# An antibody Fv against a mycobacterial adhesin/hemolysin

A phenylalanine on one of the target's strands marked this site, with a tryptophan and valines nearby and a short helix and a proline-containing loop alongside. The target was an adhesin/hemolysin from Mycolicibacterium smegmatis, possibly a single domain of it, and the binder was an antibody Fv. All structures, and all gains, losses and neutral effects, were computed rather than measured.

Target sequence: MDPSNVNNGGKWQAWQQIGYDVDSEVGRQSAASDVVAQIQSQLGSTPAEALPATKWGDRFQVNVPISGPSGDGTLVTVWQVENGVPRMITNFLKVWK

Starting Fv: VH: EVKLVESGGGLVKPGGSLKLSCAASGFNLGKFYMSWVRQTPEKRLEWVVSIKLDQKPKYLDSVKGRFTVSRDNARNILYLQMTSLRSEDTAMYFCAREVLRILLFYFVMDVWGAGTSVTVSS VL: DVLMTQTPLSLPVSLGDQASISCRSSQTLVYNNNKNSVDWFLQKPGQSPKLLIYKSSNRYSGVPDRFSGSGSGTDFTLKISRVEAEDLGVYYCFQRGPNQNTFGGGTKLEIK

Structure prediction before any mutation:
Amino acid sequence: MDPSNVNNGGKWQAWQQIGYDVDSEVGRQSAASDVVAQIQSQLGSTPAEALPATKWGDRFQVNVPISGPSGDGTLVTVWQVENGVPRMITNFLKVWK
Amino acid sequence: EVKLVESGGGLVKPGGSLKLSCAASGFNLGKFYMSWVRQTPEKRLEWVVSIKLDQKPKYLDSVKGRFTVSRDNARNILYLQMTSLRSEDTAMYFCAREVLRILLFYFVMDVWGAGTSVTVSS
Amino acid sequence: DVLMTQTPLSLPVSLGDQASISCRSSQTLVYNNNKNSVDWFLQKPGQSPKLLIYKSSNRYSGVPDRFSGSGSGTDFTLKISRVEAEDLGVYYCFQRGPNQNTFGGGTKLEIK
Repeated sequence: MDPSNVNNGGKWQAWQQIGYDVDSEVGRQSAASDVVAQIQSQLGSTPAEALPATKWGDRFQVNVPISGPSGDGTLVTVWQVENGVPRMITNFLKVWK
Repeated sequence: EVKLVESGGGLVKPGGSLKLSCAASGFNLGKFYMSWVRQTPEKRLEWVVSIKLDQKPKYLDSVKGRFTVSRDNARNILYLQMTSLRSEDTAMYFCAREVLRILLFYFVMDVWGAGTSVTVSS
Repeated sequence: DVLMTQTPLSLPVSLGDQASISCRSSQTLVYNNNKNSVDWFLQKPGQSPKLLIYKSSNRYSGVPDRFSGSGSGTDFTLKISRVEAEDLGVYYCFQRGPNQNTFGGGTKLEIK
């Protein structure tokens, strides 16, 4: 979740909408640290939803609630399982309200 | 609140049939793997069947060919069709939700229903 | 098929005691991410089983830290550091195999 990745031009705007400071280096570092902490604390305990399998195997979705400084969102993560090892293949933030 | 409620149990003669229902609320049944587990009168627990979304179910050997698990995702109900029932099928039948812990890639039966009683007796 | 043998069958305790419940598999557990892994359930009187410990040592959400699990190979243990009245009931271990999943026979924790 790096707001500075310009080839993902819409992703950091959702993070800004829930109140993260994406415009300063200190703000971006603080936002990244906070978001990673919330993901790490919740991802392992959040129930995964099953998705239709692909030719590469089973897939799952984990919806991680994120509390921002001025609003809330859901980080949607999609995982592909290969040889018993899950790999996140996509993620995006949905903003509430 | 995540909740499972079984129904459809009863008294049946050997060779008979019953169809059990497991009504889910508080979650979309179609997005989770599910299992049936039974408890014998001797209080022994036996796993009966597990079902993924669109893959072939995995059955206890002694019930293969006699029991069929299915689901109706629109109604949020899991079923267990039991046929050719035997006295050893007498048990309390529970349904359980299978939840994946993604980082460990490990499934757990986290929510169970209260059970429905099946008695197979002549 | 994997047999899961629990000992003891009955474990009488006084409140506040430590308790230790053993589960032994007839074979090394080797199936995928269920390798060396058992789950522990508690069934209180009149209730359905409830998950306590998964993958041998992980407490499920809301389970008090007086419960701990350990083990590898064929030997697995559930420990309760200070038994409380709400801990009474029957404890079952459970394992997942490639074709069959099996529970242990149960251990009844009761007041003496």

Binder residues carry H: or L: for the heavy or light chain, and target residues have no prefix. Numbering is sequential along each chain, not by an antibody scheme.

In the starting model, CDR-H3 covered the helical residues L43 to S45 and the neighbouring strands, including F60 and W79. CDR-H1 and CDR-H2 met the loop around A50, and the light chain contributed a hydrogen bond from L:N33 to the G84 backbone. Each trial was made on the best design so far, initially this one, and compared with it.

## Trial 1: H:Y33->V and H:L100->V

H:Y33, in CDR-H1, rested against A50 and F60. H:L100, in CDR-H3, touched A48 and F60 and made a main-chain hydrogen bond with A48. Predicted binding after both became valine remained comparable, and the pair was not kept.

H:V33 had no steady contact, while H:V100 kept the packing without the hydrogen bond. New contacts of H:F32 with P47 and H:L103 with W79 may have compensated.

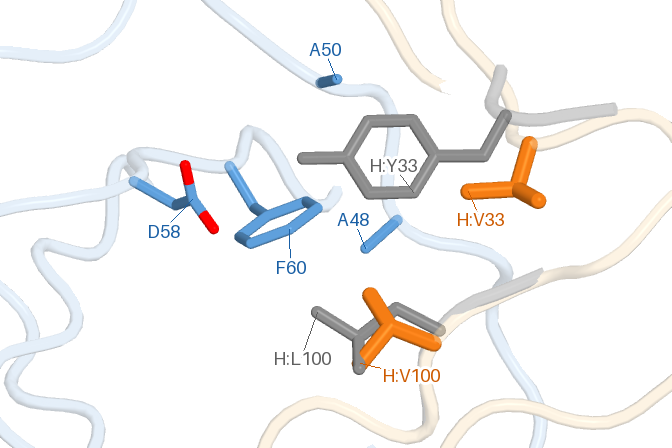
H:L100->V and H:Y33->V near A48, A50 and F60, with old side chains gray, new ones orange and target residues blue. Only one of the repeated predictions is pictured each time, with dashes for its possible hydrogen bonds; the discussion ignores those that don't recur across predictions.

## Trial 2: H:F105->L and L:K35->S

H:F105, in CDR-H3, lay against F60, V81 and G84, whereas L:K35, in CDR-L1, had no lasting contact. Together, these substitutions tended to leave modelled binding alone, and neither was retained.

The leucine traded F60 for P86, the serine stayed off the target, and the L:N33 hydrogen bond disappeared. This patch apparently accepted a nonpolar side chain without a ring.

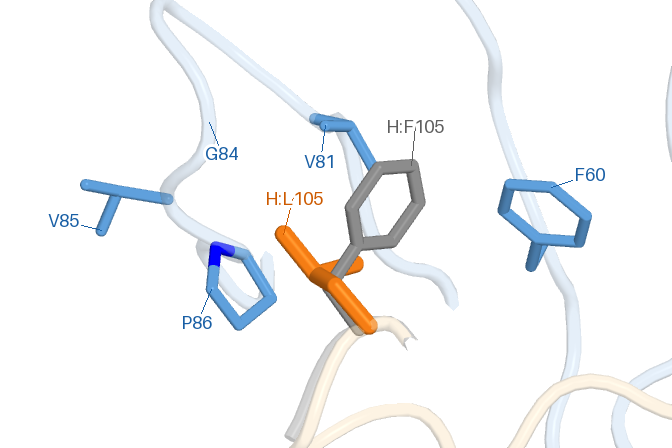
H:F105->L beside F60, V81, G84 and P86.

## Trial 3: H:F32->K and H:L100->F

H:F32, in CDR-H1, leaned on E49, and H:L100 sat against A48 and F60. It seemed that the two substitutions left predicted affinity lower, so they were dropped.

The variant could not be placed reliably on the target. Losing one ring or crowding in another could have been responsible, but there were no dependable contacts to tell which.

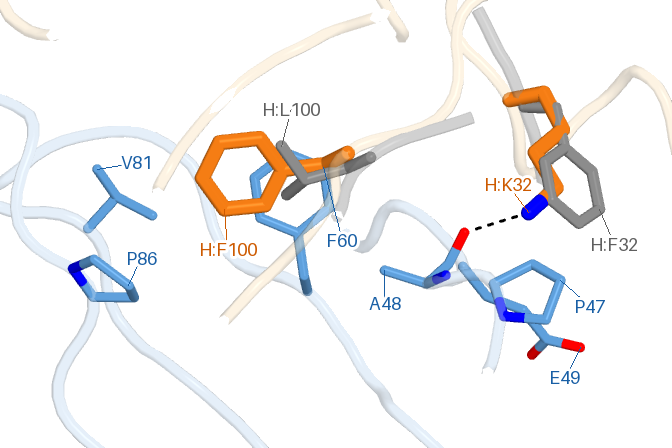
H:L100->F and H:F32->K with A48, E49 and F60.

## Trial 4: H:F32->S and H:I102->F

Here serine replaced the ring against E49, and phenylalanine replaced H:I102, the CDR-H3 residue nestled among L43, V62, W79 and P86. The computation gave far weaker binding, and the pair was discarded.

No trustworthy binding geometry emerged, and this trial alone could not divide the blame.

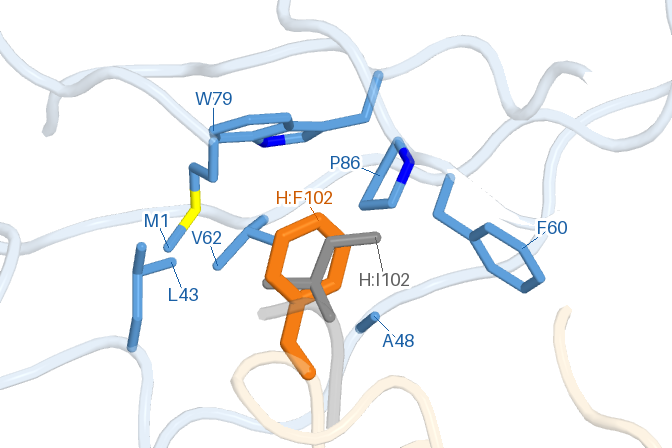
H:I102->F among L43, V62, W79 and P86.

## Trial 5: H:F32->E

This substitution changed only the ring that leaned on E49. With it applied, predicted binding was reduced, and the phenylalanine stayed.

The Fv took up a different pose, in which the glutamate merely grazed P47 and A48. Repulsion from E49 was plausible, but the lysine and serine variants had also fared poorly. Although those carried second substitutions, the simplest shared explanation was loss of the ring's packing.

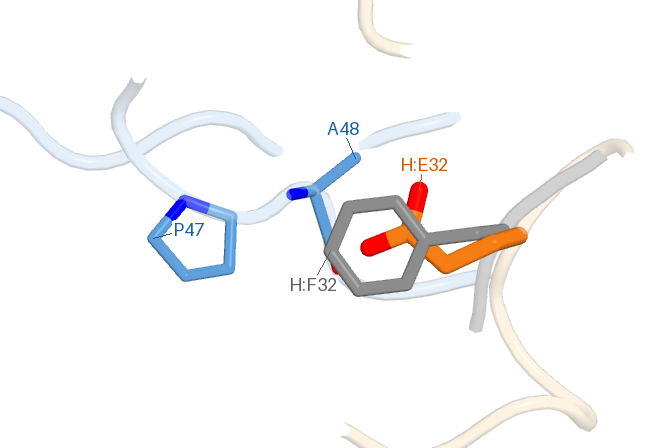
H:F32->E near P47 and A48, with the earlier binder superposed on the variant's pose.

## Trial 6: H:I102->F

The isoleucine in the hydrophobic pocket of L43, V62, W79 and P86 was now replaced alone. Owing to this substitution, the modelled complex weakened, and it was not adopted.

The ring touched the same residues, but the hydrogen bonds from H:L100 to A48 and L:N33 to G84 were lost, as was the contact of H:F105 with G84. Its bulk probably kept the loop from seating properly. The larger drop in trial 4 suggested that H:F32->S had done additional harm there.

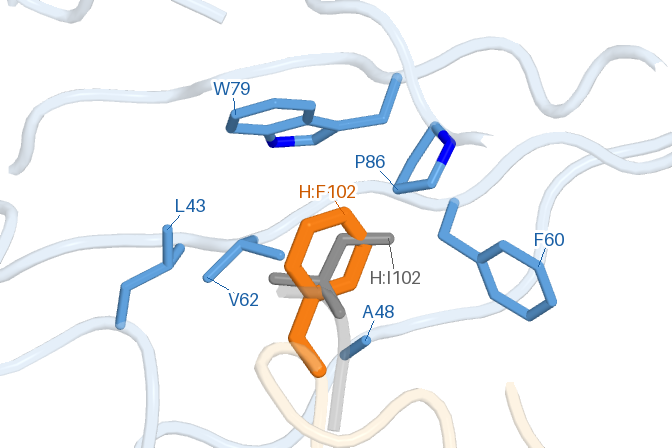
H:I102->F with L43, F60, V62, W79 and P86.

## Trial 7: H:L53->W

H:L53, in CDR-H2, contacted A50 and L51. Computed binding after its replacement by tryptophan stayed much the same, and the leucine was retained.

The indole touched only A50, while H:Y33 lost A50 and L:N33 lost its hydrogen bond. There seemed to be room for bulk here, but no reward for it.

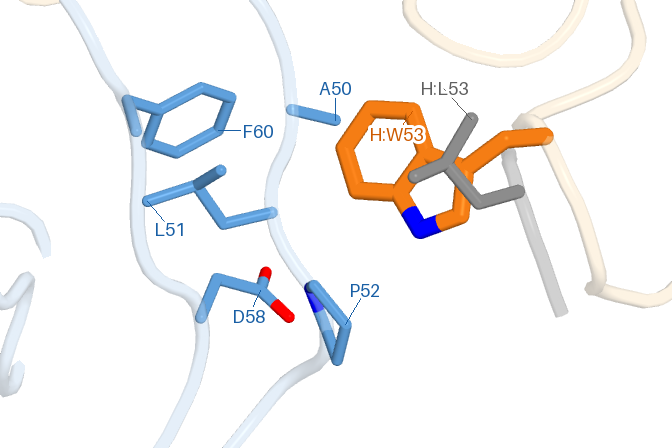
H:L53->W beside A50, L51 and P52.

## Trial 8: H:R101->H and H:L103->M

These CDR-H3 residues faced the helix. H:R101 lay on S45 and hydrogen-bonded to its backbone, and H:L103 covered L43 and G44. The pair tended to leave predicted binding unchanged and was not carried forward.

The histidine moved both packing and hydrogen bond to G44, and the methionine touched L43 and the target's M1. The L:N33 bond was again absent. Similar contacts had probably just been exchanged for one another.

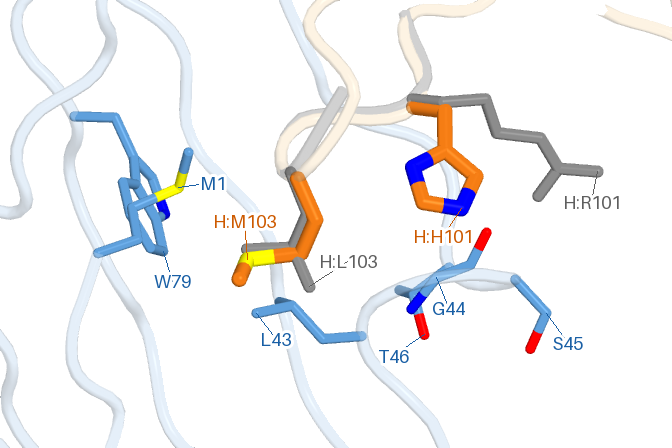
H:L103->M and H:R101->H near M1, L43, G44 and S45.

## Trial 9: H:L103->V

The leucine over L43 and G44 was shortened to valine. This appeared to leave modelled affinity where it was, so the best design so far stood.

Valine reached both residues, suggesting that a modest aliphatic group sufficed.

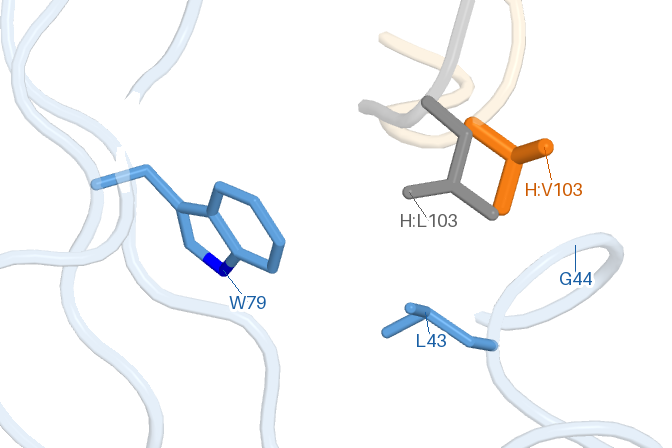
H:L103->V with L43, G44 and W79.

## Trial 10: H:L103->F

The same leucine, against L43 and G44, was enlarged to phenylalanine. The calculation returned weaker binding, and the substitution was rejected.

The ring touched M1 and L43, and H:L100 lost its main-chain bond to A48. Methionine had reached the same partners without evident cost, so the likelier problem was a rigid, bulky ring displacing the loop.

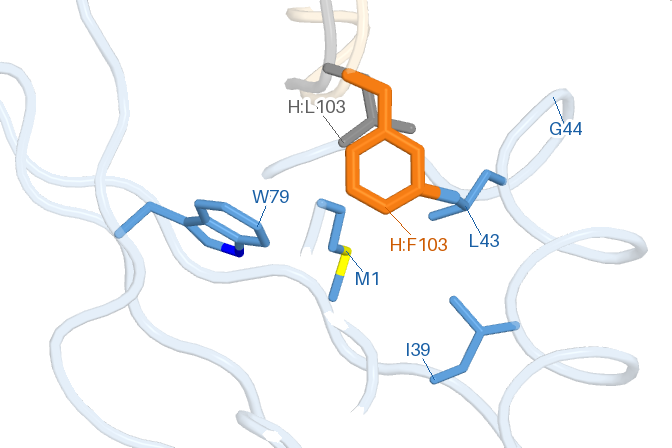
H:L103->F near M1, L43 and G44.

## Trial 11: H:R101->Y and H:F105->Q

H:R101 was hydrogen-bonded to the S45 backbone, and H:F105 covered F60, V81 and G84. With both substitutions applied, binding was predicted to fall, and the pair was set aside.

The tyrosine spread along S45, T46 and P47 without that hydrogen bond, while the glutamine touched only P86. A polar amide seemed a poor match for a nonpolar patch, though this trial did not separate the two effects.

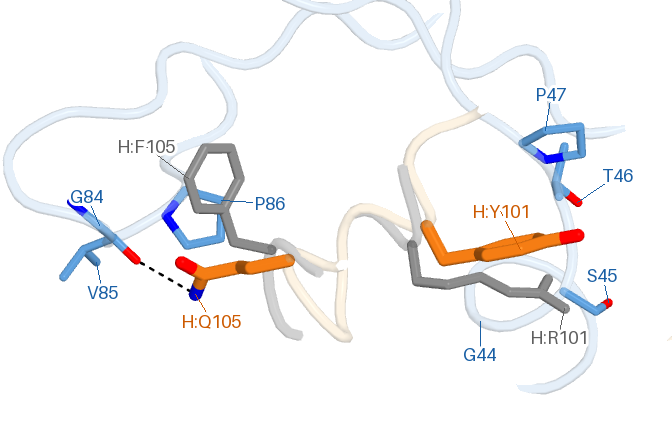
H:R101->Y and H:F105->Q with S45, T46, P47 and P86.

## Trial 12: H:Q55->E and L:P98->T

H:Q55, in CDR-H2, made a hydrogen bond to D58, and L:P98, in CDR-L3, had no persistent contact. After these substitutions the modelled complex held about as before, and neither was kept.

The threonine remained off the target, and the glutamate put a negative charge close to D58. The contacts did not explain why this cost so little.

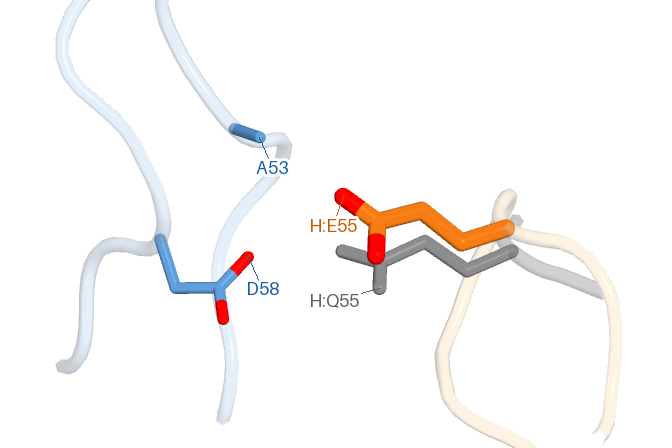
H:Q55->E near A53 and D58.

## Trial 13: H:R101->Y

Tyrosine alone replaced the arginine that lay on S45 and bonded to its backbone. Predicted binding improved, and this variant became the best design so far.

The ring lay along S45, T46 and P47, where the helix ran into the loop. Flat aromatic faces pack well against peptide backbone and proline, which probably outweighed losing the arginine and L:N33 hydrogen bonds. The result also pointed to H:F105->Q as the liability in trial 11.

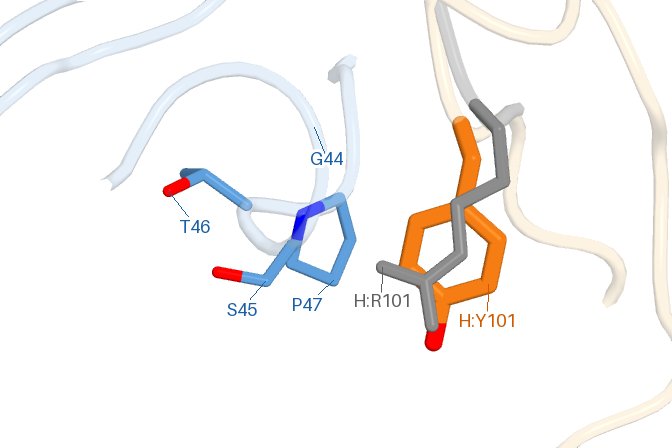
H:R101->Y along G44, S45, T46 and P47.

## Trial 14: H:Y101->M

The new tyrosine, spanning S45 to P47, was exchanged for methionine. This tended to worsen computed binding, so the tyrosine remained.

Methionine reached only S45. The L:N33 bond returned, but a salt bridge between H:K52 and D58, present in the tyrosine design, was lost. Like arginine and the smaller histidine ring, methionine missed T46 and P47, suggesting that coverage of this stretch mattered.

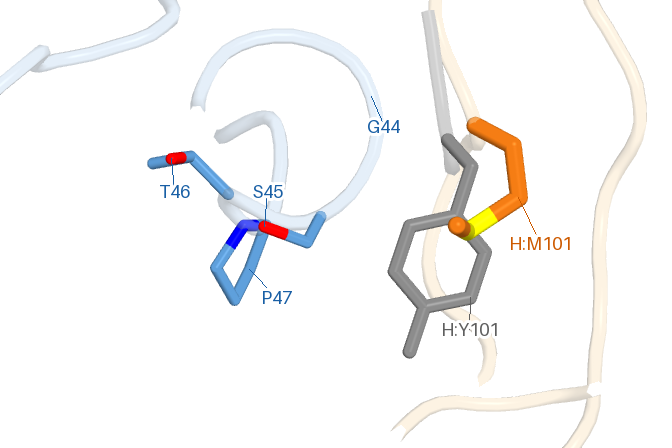
H:Y101->M beside S45, T46 and P47.

## Trial 15: H:V99->M and H:I102->N

H:V99, in CDR-H3, touched P47, and H:I102 filled the pocket by L43 and W79. The two substitutions appeared to leave predicted affinity far lower and were abandoned.

The model gave no reliable placement. Burying an amide among hydrophobic residues would be expected to be costly, but the longer methionine could also have contributed.

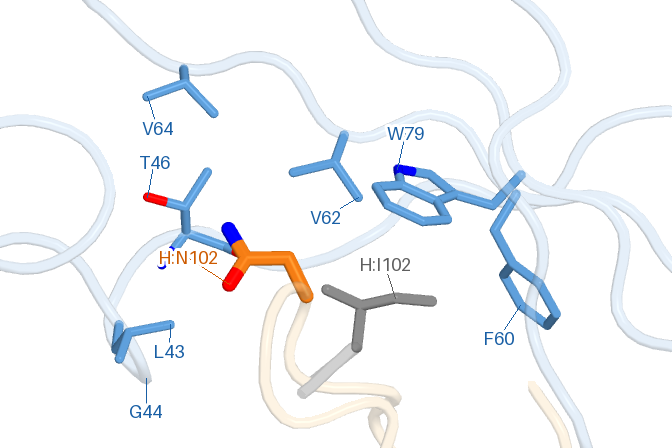
H:I102->N among L43, F60, V62 and W79.

## Trial 16: H:L53->I and H:L103->G

H:L53 contacted A50 and L51, and H:L103 in this design touched M1, L43 and G44. Weaker binding was computed for the pair, which was not kept.

The isoleucine traded L51 for D58, and the glycine offered only a main-chain hydrogen bond to L43. H:Y33 gained a bond to D58 and L:N33 regained G84, but the H:K52 salt bridge went. Uncovering L43 was a plausible cause, although neither substitution was tested alone.

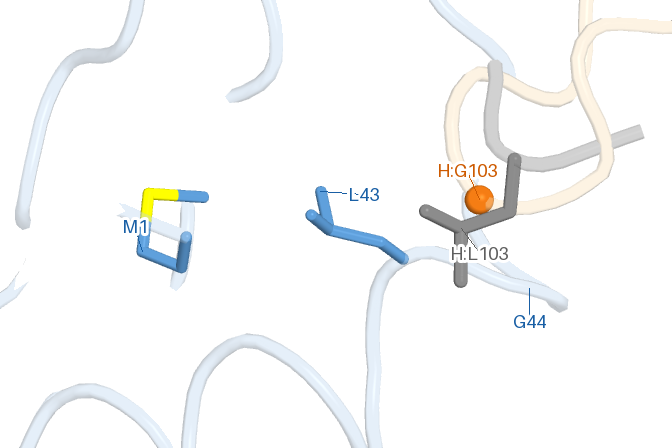
H:L103->G near M1, L43 and G44.

## Trial 17: H:K31->R and H:Y101->F

H:K31, in CDR-H1, lay against E49, formed a salt bridge with it and made a main-chain hydrogen bond with A50. H:Y101 covered S45 to P47. With both substitutions applied, predicted binding was enhanced, and this became the best design so far.

Arginine kept the salt bridge and main-chain bond, and added hydrogen bonds to the A50 backbone and Q61, as its branched guanidinium group allowed. Phenylalanine kept the tyrosine's contacts, so the hydroxyl seemed dispensable. The new hydrogen bonds offered a reason for the gain, but neither substitution could be credited alone.

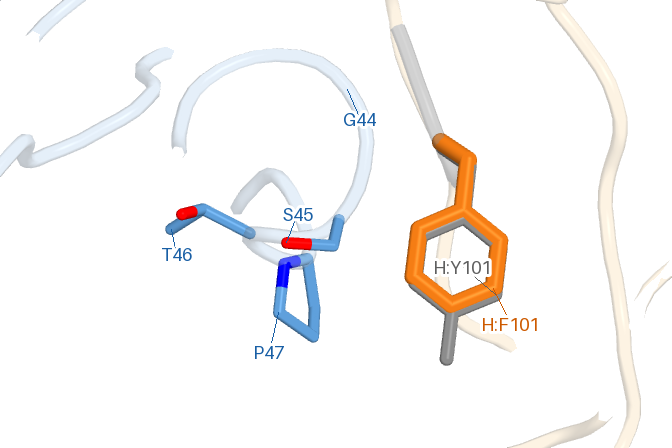
H:Y101->F along S45, T46 and P47.

## Trial 18: H:Y33->L

Leucine replaced the tyrosine resting on A50 and F60. As a result the computed complex weakened, and the tyrosine was retained.

The leucine made no steady contact. H:I102 picked up F60, H:F105 shifted from P86 to F60, and the L:N33 bond returned, while the H:K52 salt bridge was lost. Valine had also lost contact here without a net penalty in trial 1, but in an earlier design and with a second substitution. The contacts did not settle the difference.

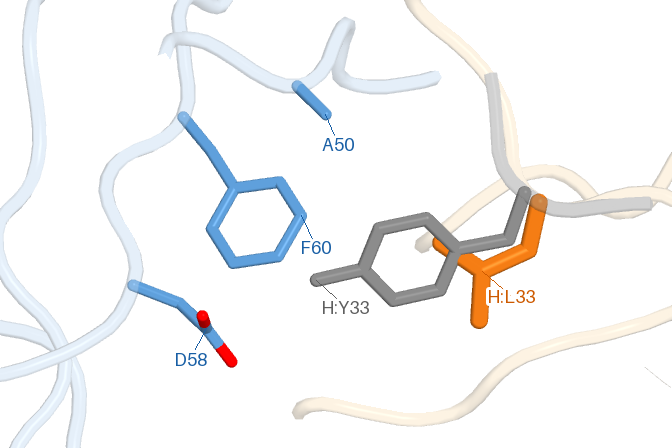
H:Y33->L near A50, D58 and F60.

## The final design

The best design overall came from trial 17 and differed from the start by H:K31->R and H:R101->F. Its predicted binding was far better than the start's, with moderate confidence in the interface.

Final Fv: VH: EVKLVESGGGLVKPGGSLKLSCAASGFNLGRFYMSWVRQTPEKRLEWVVSIKLDQKPKYLDSVKGRFTVSRDNARNILYLQMTSLRSEDTAMYFCAREVLFILLFYFVMDVWGAGTSVTVSS VL: DVLMTQTPLSLPVSLGDQASISCRSSQTLVYNNNKNSVDWFLQKPGQSPKLLIYKSSNRYSGVPDRFSGSGSGTDFTLKISRVEAEDLGVYYCFQRGPNQNTFGGGTKLEIK

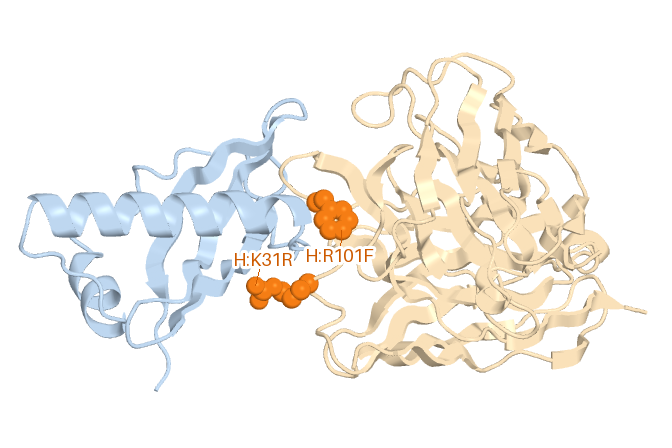
The whole final complex, with the target pale blue, the binder pale orange and the side chains that differ from the start as orange spheres.

## What this target wants from a binder

The predictions favored an interface carried by the heavy chain, with a nonpolar CDR-H3 at its centre. They preferred isoleucine at H:102 in the pocket of L43, V62, W79 and P86, and phenylalanine or tyrosine at H:101 along S45 to P47. H:103 suited a medium aliphatic side chain against L43, and H:105 a hydrophobic one over V81. H:L100 and H:F107 covered F60, though the latter was never varied.

Around that core, the predictions favored keeping the rings of H:F32 and H:Y33. The best model paired positive charges with the target's acids, H:R31 with E49 and H:K52 with D58. H:53 and H:55 appeared more tolerant, and the light-chain hydrogen bond was expendable.

The predictions argued against phenylalanine at H:102 or H:103, methionine at H:101, glutamine at H:105, leucine at H:33, and polar or charged replacements for H:F32. On evidence from paired substitutions only, they also discouraged asparagine at H:102 and glycine at H:103.